# Side-chain changes in a minibinder against a RelE/ParE family toxin

The target is a type II toxin-antitoxin system RelE/ParE family toxin from Parasutterella.

Target sequence: MDKVKTSLIEAEKGSQLFEIEFANQKALDELVMLPTAIRAKCFYLLERMKVDGPNLGEPFTKKIAGTGSLFEIRAKALEGIGRCIYCVCVQKRIVILHSFVKKTQKTPAKNLEIALKRYKEFINDNY

Starting binder sequence: EYEVVLERRDGEWHVRLRPRDPDGADAVVTFSLPDAYGLTEEDVELVARYFAEDFERRARRRR

The predicted pose of the binder on its target:
Amino acid sequence: MDKVKTSLIEAEKGSQLFEIEFANQKALDELVMLPTAIRAKCFYLLERMKVDGPNLGEPFTKKIAGTGSLFEIRAKALEGIGRCIYCVCVQKRIVILHSFVKKTQKTPAKNLEIALKRYKEFINDNY
Amino acid sequence: EYEVVLERRDGEWHVRLRPRDPDGADAVVTFSLPDAYGLTEEDVELVARYFAEDFERRARRRR
């Protein structure tokens, strides 16, 4: 019936250190709409960050130079490389701002602009 | 060989991964993914597979 065992009924709790948030519905939709292997890799990395902290390090995460506050996840999978721009906010909150597939070898200035706009909106909306 | 157990409960996918040969201990990875994300069972299984691959890689390094 199931391809895996179903003996565990309750989830383990209490040891995660960070929480994952999405800046808005569009940020969630973008991640979920990524190709299948890429989005699964993204969620795997996010779950690791909840326990291991937001800086998993190369090759998985990198600080975005010149932004002061933004980082990106690099999700390499079968369909290519997904990128998820995020920030780390007070109270151990990891906020996903913008996700996309790397389709060009050129600077993704538009993607960074989208992430920065959502970052500013998120900060303003929470005060 | 990894044991993956999936359950949908209280609006979430609950996942437990138990590696067959942790480095001298029974390592357990648990996580949950909200139903609101719209992920399928296949998506959740693939996430679990990434964790299993990670554990396999770490076990080789530790040994």

All structures and effects on binding are computed predictions, not measurements.

## Glu3→Lys, Tyr37→Ile, Glu41→Ser and Leu46→Met

In the starting binder, which serves as the reference, loop residue Tyr37 packs against target Phe22, Leu28 and Phe43, and helix residue Leu46 against target Thr36, Ala37 and Ala40. Binder Glu3 and Glu41 make no steady contact.

With these changes, predicted binding goes down, and the reference stays. The binder shifts, and Met46 keeps the leucine's partners, but Ile37 loses target Phe22. The shorter side chain may cover this hydrophobic patch less well, although its effect is not isolated.

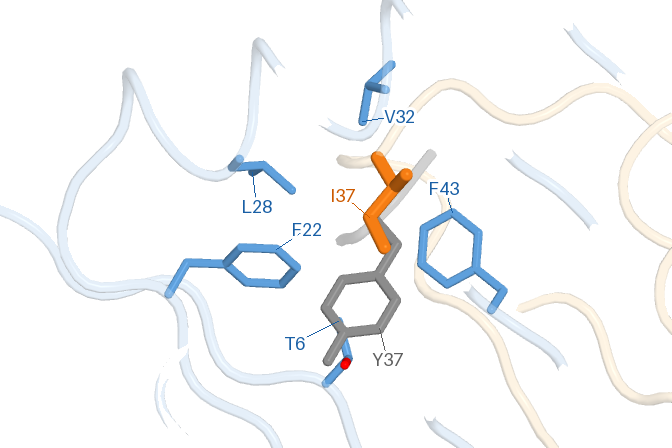
Tyr37→Ile near target Phe22, Leu28 and Phe43, with the old side chain in gray, the new one in orange and target residues in blue. The close-ups each come from a single predicted structure, whose polar contacts are dashed; some don't hold up in repeat predictions, and the text doesn't count them.

## Glu3→Tyr, Tyr37→Asn, Glu45→Asp and Asp54→Glu

Binder Tyr37 covers the hydrophobic patch, and Asp54, in the helix, hydrogen-bonds to and packs against target Tyr44. Glu3 and Glu45 lack steady contacts.

Against the reference, this variant is computed to be far worse and is discarded. It yields no reliable binding geometry from which to read contacts. A small, polar asparagine is a poor match for the patch, making position 37 a plausible but unproven cause.

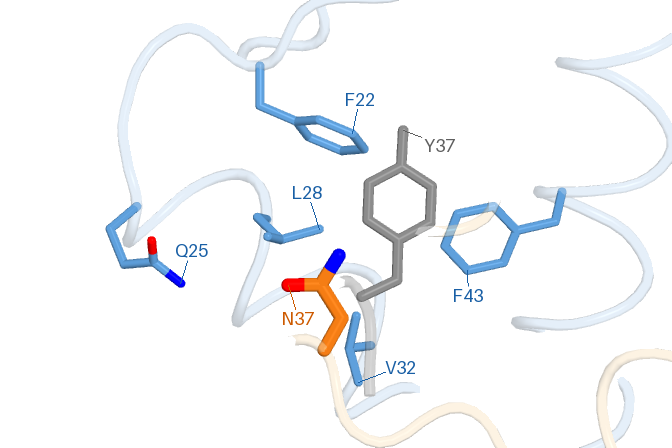
Tyr37→Asn, overlaid on the reference pose, with target Phe22, Leu28 and Phe43.

## Val5→Ala and Arg16→Lys

Val5 and Arg16 lie on the binder's first and second strands, and neither holds a contact with the target.

As far as predicted binding goes, the pair is neutral and is not adopted. The pose moves and Lys16 grazes target Ile9, which appears too peripheral to matter.

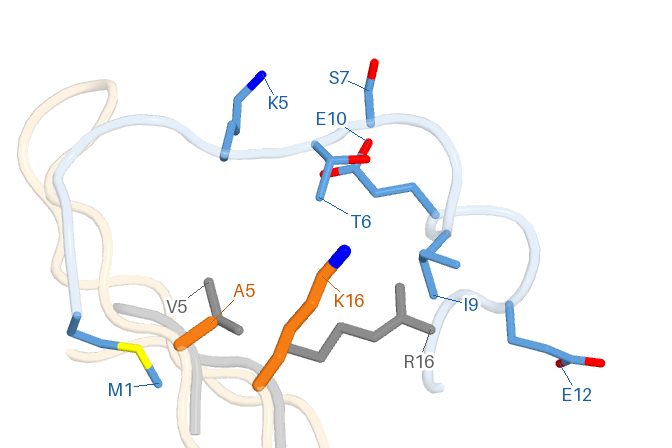
Val5→Ala and Arg16→Lys, with target residues including Thr6, Ser7 and Ile9.

## Arg16→Ile and Val28→Lys

Neither binder Arg16 nor loop residue Val28 engages the target steadily.

Following these changes, predicted binding is essentially unaltered, so the reference stands. In a shifted pose, Ile16 makes no lasting contact and Lys28 only brushes target Ile9 and Glu10. Such a glancing approach to an acidic residue seems to offer little.

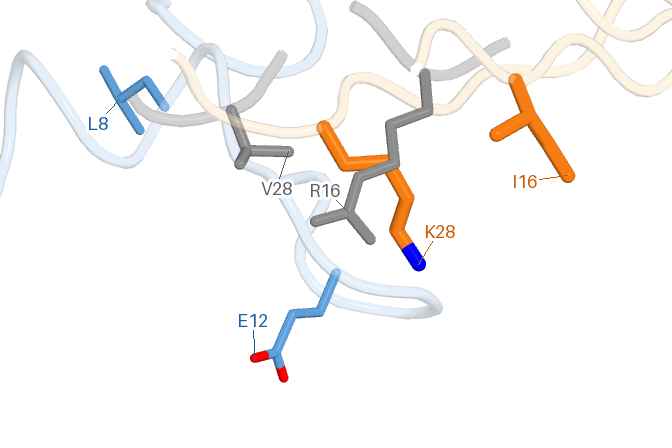
Val28→Lys and Arg16→Ile, with target Leu8 and Glu12.

## Glu7→Asp and Asp43→Glu

Asp43, in the binder helix, forms a salt bridge with target Arg39. Glu7, on the first strand, has no steady partner.

If both changes are made, predicted binding drops sharply, and the variant is rejected. Glu43 keeps the salt bridge and packs on target Thr36, while binder Leu39 gains target Arg39. However, the binder moves, separating its Leu46 from target Thr36 and its Val47 from target Phe43. The longer acid may hold the bridge at the expense of helix packing, though Asp7 could also contribute.

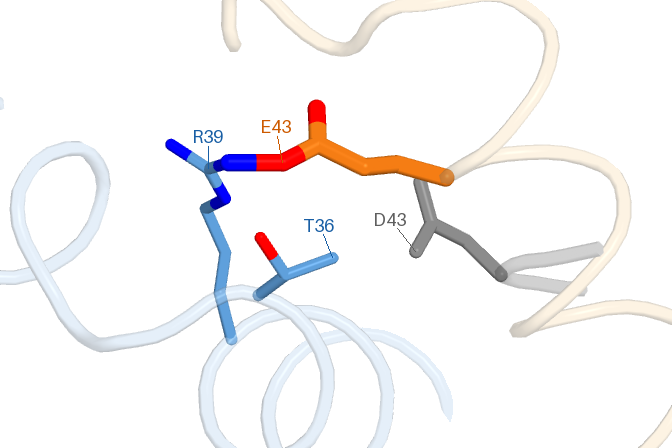
Asp43→Glu, with target Thr36 and Arg39.

## Glu3→Tyr and Val4→Met

These neighbors on the binder's first strand have no steady target contacts.

The variant is predicted to be equivalent to the reference, which is retained. The pose shifts, but neither new side chain engages the target, so their added bulk presumably has nothing to pack against.

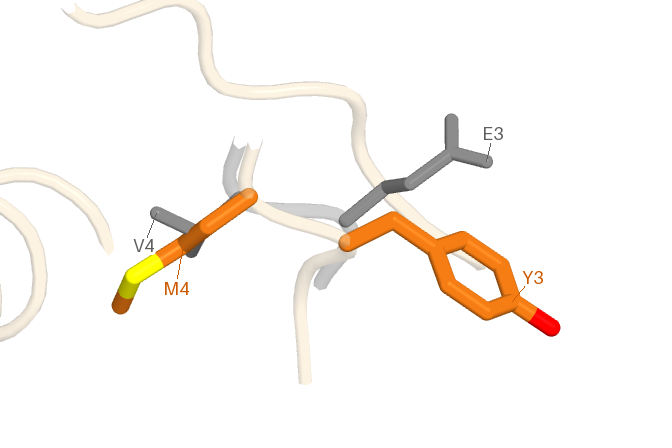
Glu3→Tyr and Val4→Met, with the old binder overlaid on the new pose and no target residue near enough to draw.

## Tyr50→His and Asp54→Glu

Tyr50, in the binder helix, hydrogen-bonds to the backbone of target Ala37 and packs on target Ala40, Lys41 and Tyr44. One turn along, binder Asp54 hydrogen-bonds to that same Tyr44.

For modelled binding, the combination is neutral and is not kept. His50 retains only target Lys41 and Tyr44, Glu54 merely grazes Tyr44, and binder Leu46 leaves target Thr36 as the pose adjusts. Both original hydrogen bonds therefore appear dispensable in this combination.

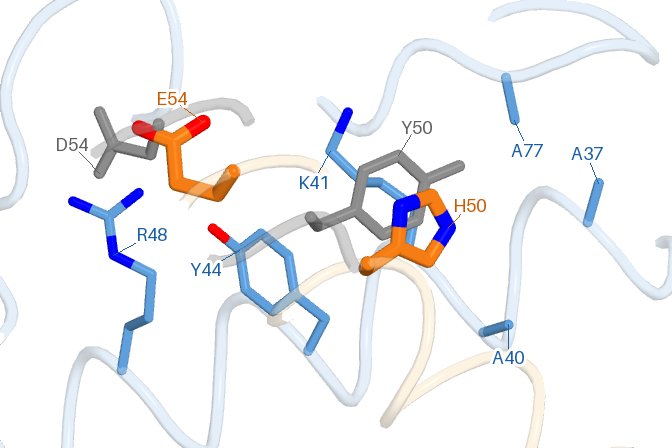
Tyr50→His and Asp54→Glu, with target Ala37, Ala40, Lys41 and Tyr44.

## Ser32→Ile and Glu41→Asp

Ser32, on the binder's third strand, lightly touches target Glu47 and Lys50. Binder Glu41 has no steady contact.

After these changes, predicted binding is reduced, leaving the reference in place. Neither new residue holds a contact, and the shift breaks the packing of binder Leu46 on target Thr36 and binder Val47 on target Phe43. A branched hydrophobic residue may fit poorly beside charged target side chains, but the cause is unresolved.

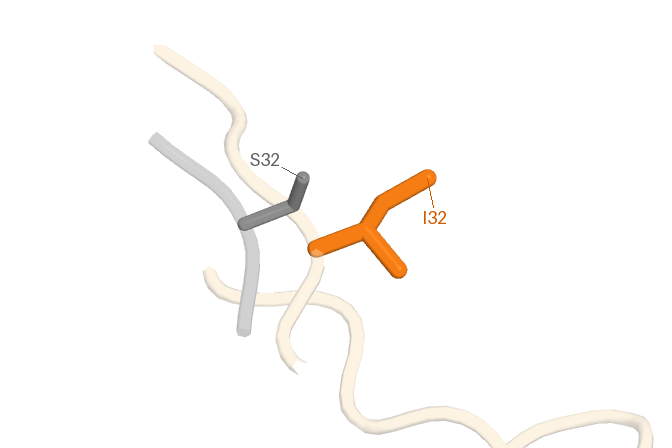
Ser32→Ile, with no target residue close enough to show.

## Val5→Leu, Thr30→Pro, Glu42→Ala and Tyr50→Asn

Of these binder residues, only Tyr50 steadily engages the target, at Ala37, Ala40, Lys41 and Tyr44.

With this set, predicted binding stays about level, and the reference is unchanged. Asn50 hydrogen-bonds to target Lys41 and packs on Lys41 and Tyr44, while Pro30 packs on target Ile9. In the shifted pose, binder Ser32 gains backbone hydrogen bonds with target Glu47 and Lys50, and binder Leu46 loses target Thr36. Gains and losses may roughly cancel.

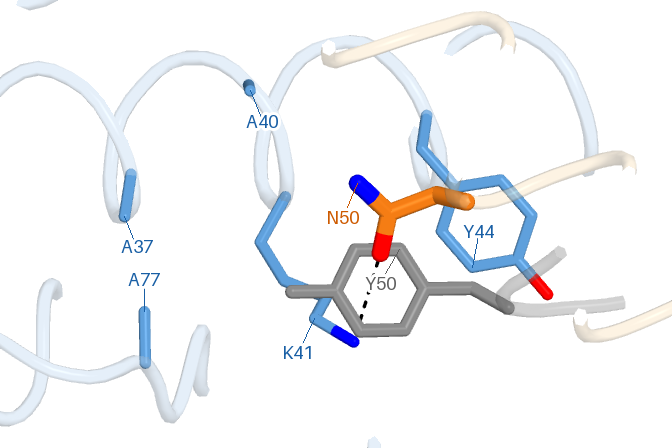
Tyr50→Asn, with target Ala37, Ala40, Lys41 and Tyr44.

## Val4→Ser and His14→Phe

Binder Val4 and His14 are strand residues without steady target partners.

Relative to the reference, computed binding is comparable, and the variant is set aside. Neither replacement engages the target. The binder shifts and its Val47 loses target Phe43, which suggests that losing this contact need not be costly by itself.

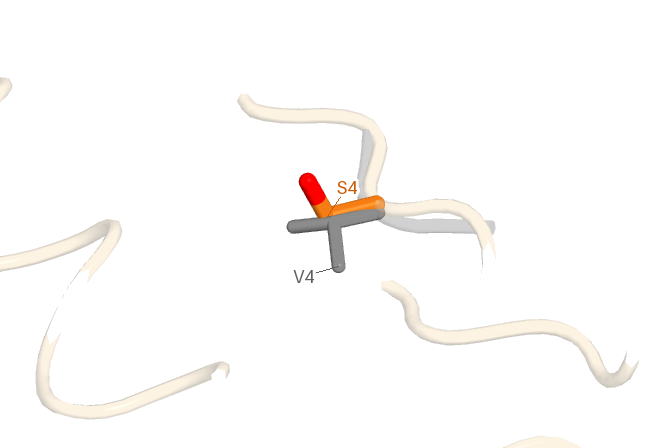
Val4→Ser, with the old binder superimposed on the new pose and no target residue in drawing range.

## Leu6→Glu, Glu45→Gly, Leu46→Phe and Tyr50→His

Binder Leu46 and Tyr50 lie against the target stretch from Thr36 to Tyr44, whereas Leu6 and Glu45 make no steady contact.

In terms of predicted binding, the set is detrimental and is dropped. Phe46 loses target Ala37, His50 keeps only target Lys41 and Tyr44, and the shift takes binder Val47 off target Phe43. Since His50 was tolerated earlier, likelier causes are the bulky Phe46, a helix-weakening Gly45, or a charge at position 6 that disturbs the binder's fold.

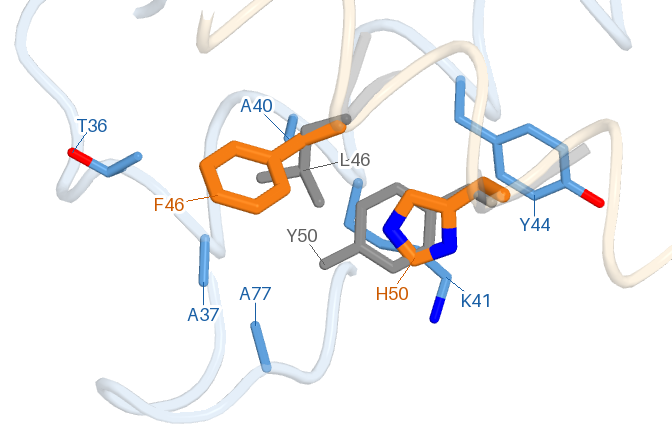
Tyr50→His and Leu46→Phe, with target Thr36, Ala37, Ala40, Lys41 and Tyr44.

## Ala36→Arg and Tyr50→Asn

Binder loop residue Ala36 grazes target Leu28, and Tyr50 spans target Ala37, Ala40, Lys41 and Tyr44.

Following these changes, predicted binding is enhanced, and the variant becomes the reference. Arg36 still only grazes Leu28. Asn50 again hydrogen-bonds to target Lys41 and packs on Lys41 and Tyr44, while binder Leu46 loses target Thr36 as the pose shifts. A compact amide plausibly suits the lysine, but Asn50 was previously part of a neutral variant, so neither change can take the credit alone.

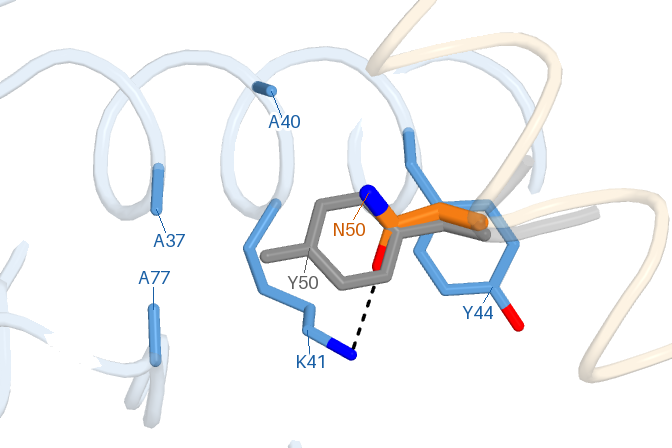
Tyr50→Asn beside target Ala37, Ala40, Lys41 and Tyr44.

## Glu12→Ala, Asp23→Arg, Asp54→His and Arg63→Gln

Binder Asp54 hydrogen-bonds to and packs on target Tyr44. Glu12, Asp23 and Arg63 have no steady partners.

With these changes, predicted binding goes up, and all are carried into a new reference. The pose shifts, and His54, the only new residue with a steady contact, preserves both interactions with Tyr44. Its ring may pack better against the tyrosine, and the reduced negative charge of the binder may also matter. The contacts do not distinguish these explanations.

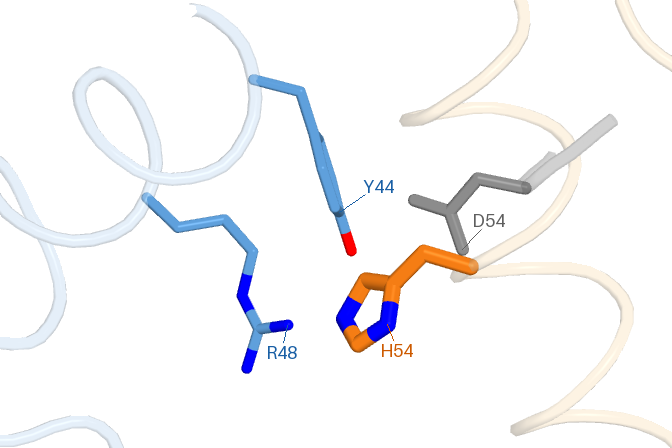
Asp54→His, with target Tyr44 and Arg48.

## Arg20→Asn, Asp26→Asn, Asp43→Ser and Asn50→Ala

Binder Asp43 pairs with target Arg39, and Asn50 hydrogen-bonds to target Lys41 while packing on Tyr44. Loop residues Arg20 and Asp26 lack steady contacts.

Compared with the reference, the variant is predicted to be far worse and is rejected. No dependable pose emerges. Serine cannot form the salt bridge and alanine cannot supply the side-chain hydrogen bond, so removing both polar anchors is a likely explanation.

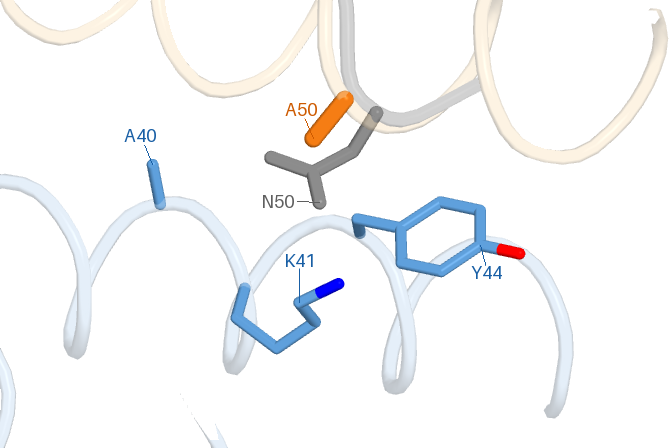
Asn50→Ala, overlaid on the reference pose, with target Ala40, Lys41 and Tyr44.

## Arg16→Lys and Val28→Gln

In the current reference, binder Val28 brushes target Ser7, and Arg16 has no steady contact.

As far as computed binding goes, these changes are neutral and are not retained. Neither new residue holds on to the target, suggesting that the light touch on its Ser7 loop contributes little.

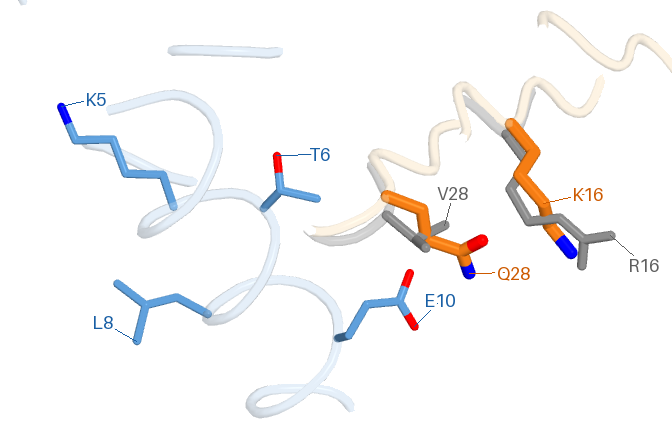
Val28→Gln and Arg16→Lys, with target Lys5, Thr6, Leu8 and Glu10.

## Pro22→Met, Asp26→Pro, Val28→Ala and Asn50→His

Among these binder loop residues, only Val28 reaches the target, lightly at Ser7. In the helix, Asn50 hydrogen-bonds to target Lys41.

After these changes, predicted binding is about the same, and the reference holds. His50 packs on target Ala40, Lys41 and Tyr44 without the hydrogen bond, and the shift also costs binder His54 its hydrogen bond to Tyr44. The broader packing may compensate.

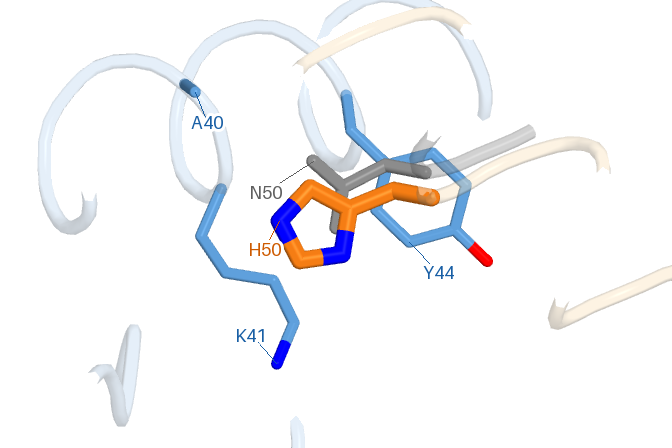
Asn50→His, with target Ala40, Lys41 and Tyr44.

## Asp26→Arg, Val28→Ile, Val47→Ile and Asn50→His

Binder Val47 packs on target Ala40, Phe43 and Tyr44, near Asn50 and its bond to target Lys41. Binder Val28 grazes target Ser7, and Asp26 has no steady partner.

With this combination, predicted binding goes down, so it is not adopted. Ile47 keeps the valine's partners, His50 packs as in the preceding variant, and Arg26 brushes target Leu8 and Ala11 in a shifted pose. The extra methylene of Ile47 may crowd a snug site, although the contacts show no clear cause.

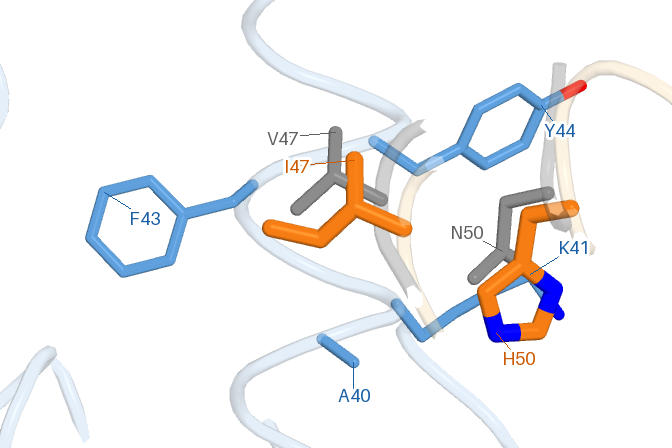
Val47→Ile and Asn50→His, with target Ala40, Lys41, Phe43 and Tyr44.

## Ala25→Asn, Asp26→Val, Ala27→Gly and Tyr37→Glu

Binder Tyr37 packs on target Phe22, Leu28 and Phe43, and Ala27 skims target Thr6, Ser7 and Leu8. Ala25 and Asp26 make no steady contact.

Measured against the reference, the prediction is far worse, and the variant is discarded. Glu37 leaves the patch and only grazes target Val32. In the rearranged complex, binder Leu33 gains target Phe43, and binder Arg36 packs on target Leu28 and forms a salt bridge with target Asp29. Binder Val47 and Phe51 lose target Phe43 and Arg48, respectively. The hydrophobic patch probably cannot accommodate a carboxylate.

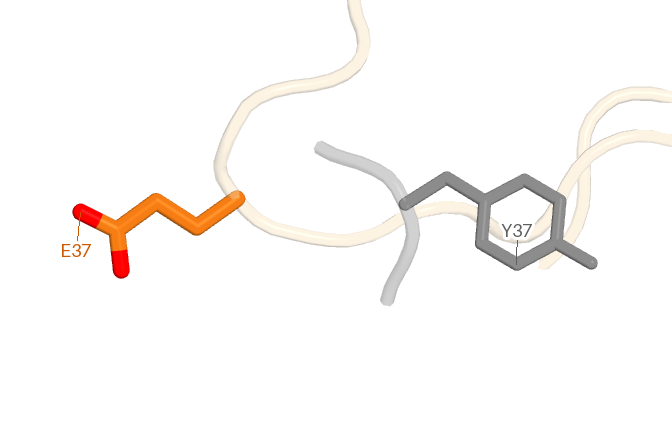
Tyr37→Glu, with the old binder placed on the new pose and no target residue near enough to show.

## The best design

The best design carries Glu12→Ala, Asp23→Arg, Ala36→Arg, Tyr50→Asn, Asp54→His and Arg63→Gln. It is predicted to bind far better than the starting binder, with a confidently modelled interface.

Final binder sequence: EYEVVLERRDGAWHVRLRPRDPRGADAVVTFSLPDRYGLTEEDVELVARNFAEHFERRARRRQ

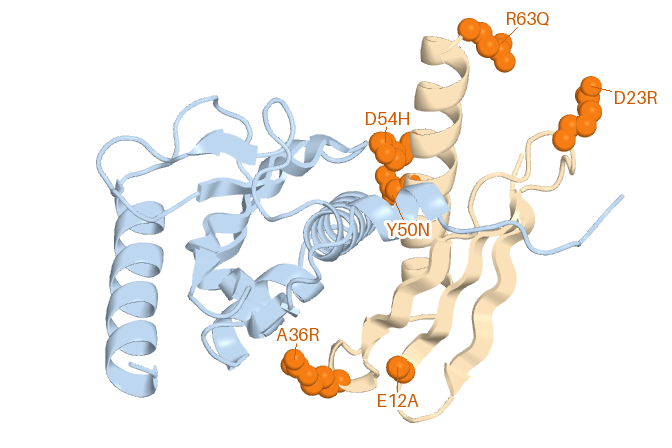
The whole final complex, with the target in pale blue, the binder in pale orange and side chains that differ from the start as orange spheres.

## What the predictions favor

The predictions favor a large aromatic residue at binder position 37, covering target Phe22, Leu28 and Phe43, with binder Leu39 also on Phe43. Along the binder helix, they favor a short acid at 43 for target Arg39, a compact valine at 47 for target Ala40, Phe43 and Tyr44, and phenylalanine at 51 for target Tyr44, Glu47 and Arg48. Binder Phe31 and Leu33 add packing on target Glu47, although these two, Leu39 and Phe51 are never varied.

Binder positions 50 and 54 are more permissive. The best design uses asparagine to hydrogen-bond to target Lys41 and histidine to engage target Tyr44, but histidine at 50 is also tolerated.

The predictions argue against smaller, polar or charged residues at binder position 37, lengthening or removing the acid at 43, and larger side chains at 46 or 47. Each warning rests on variants with several changes, so the individual effects remain inferences. Changes confined to binder positions 3, 4, 5, 14, 16 and 28 leave predicted binding essentially unchanged.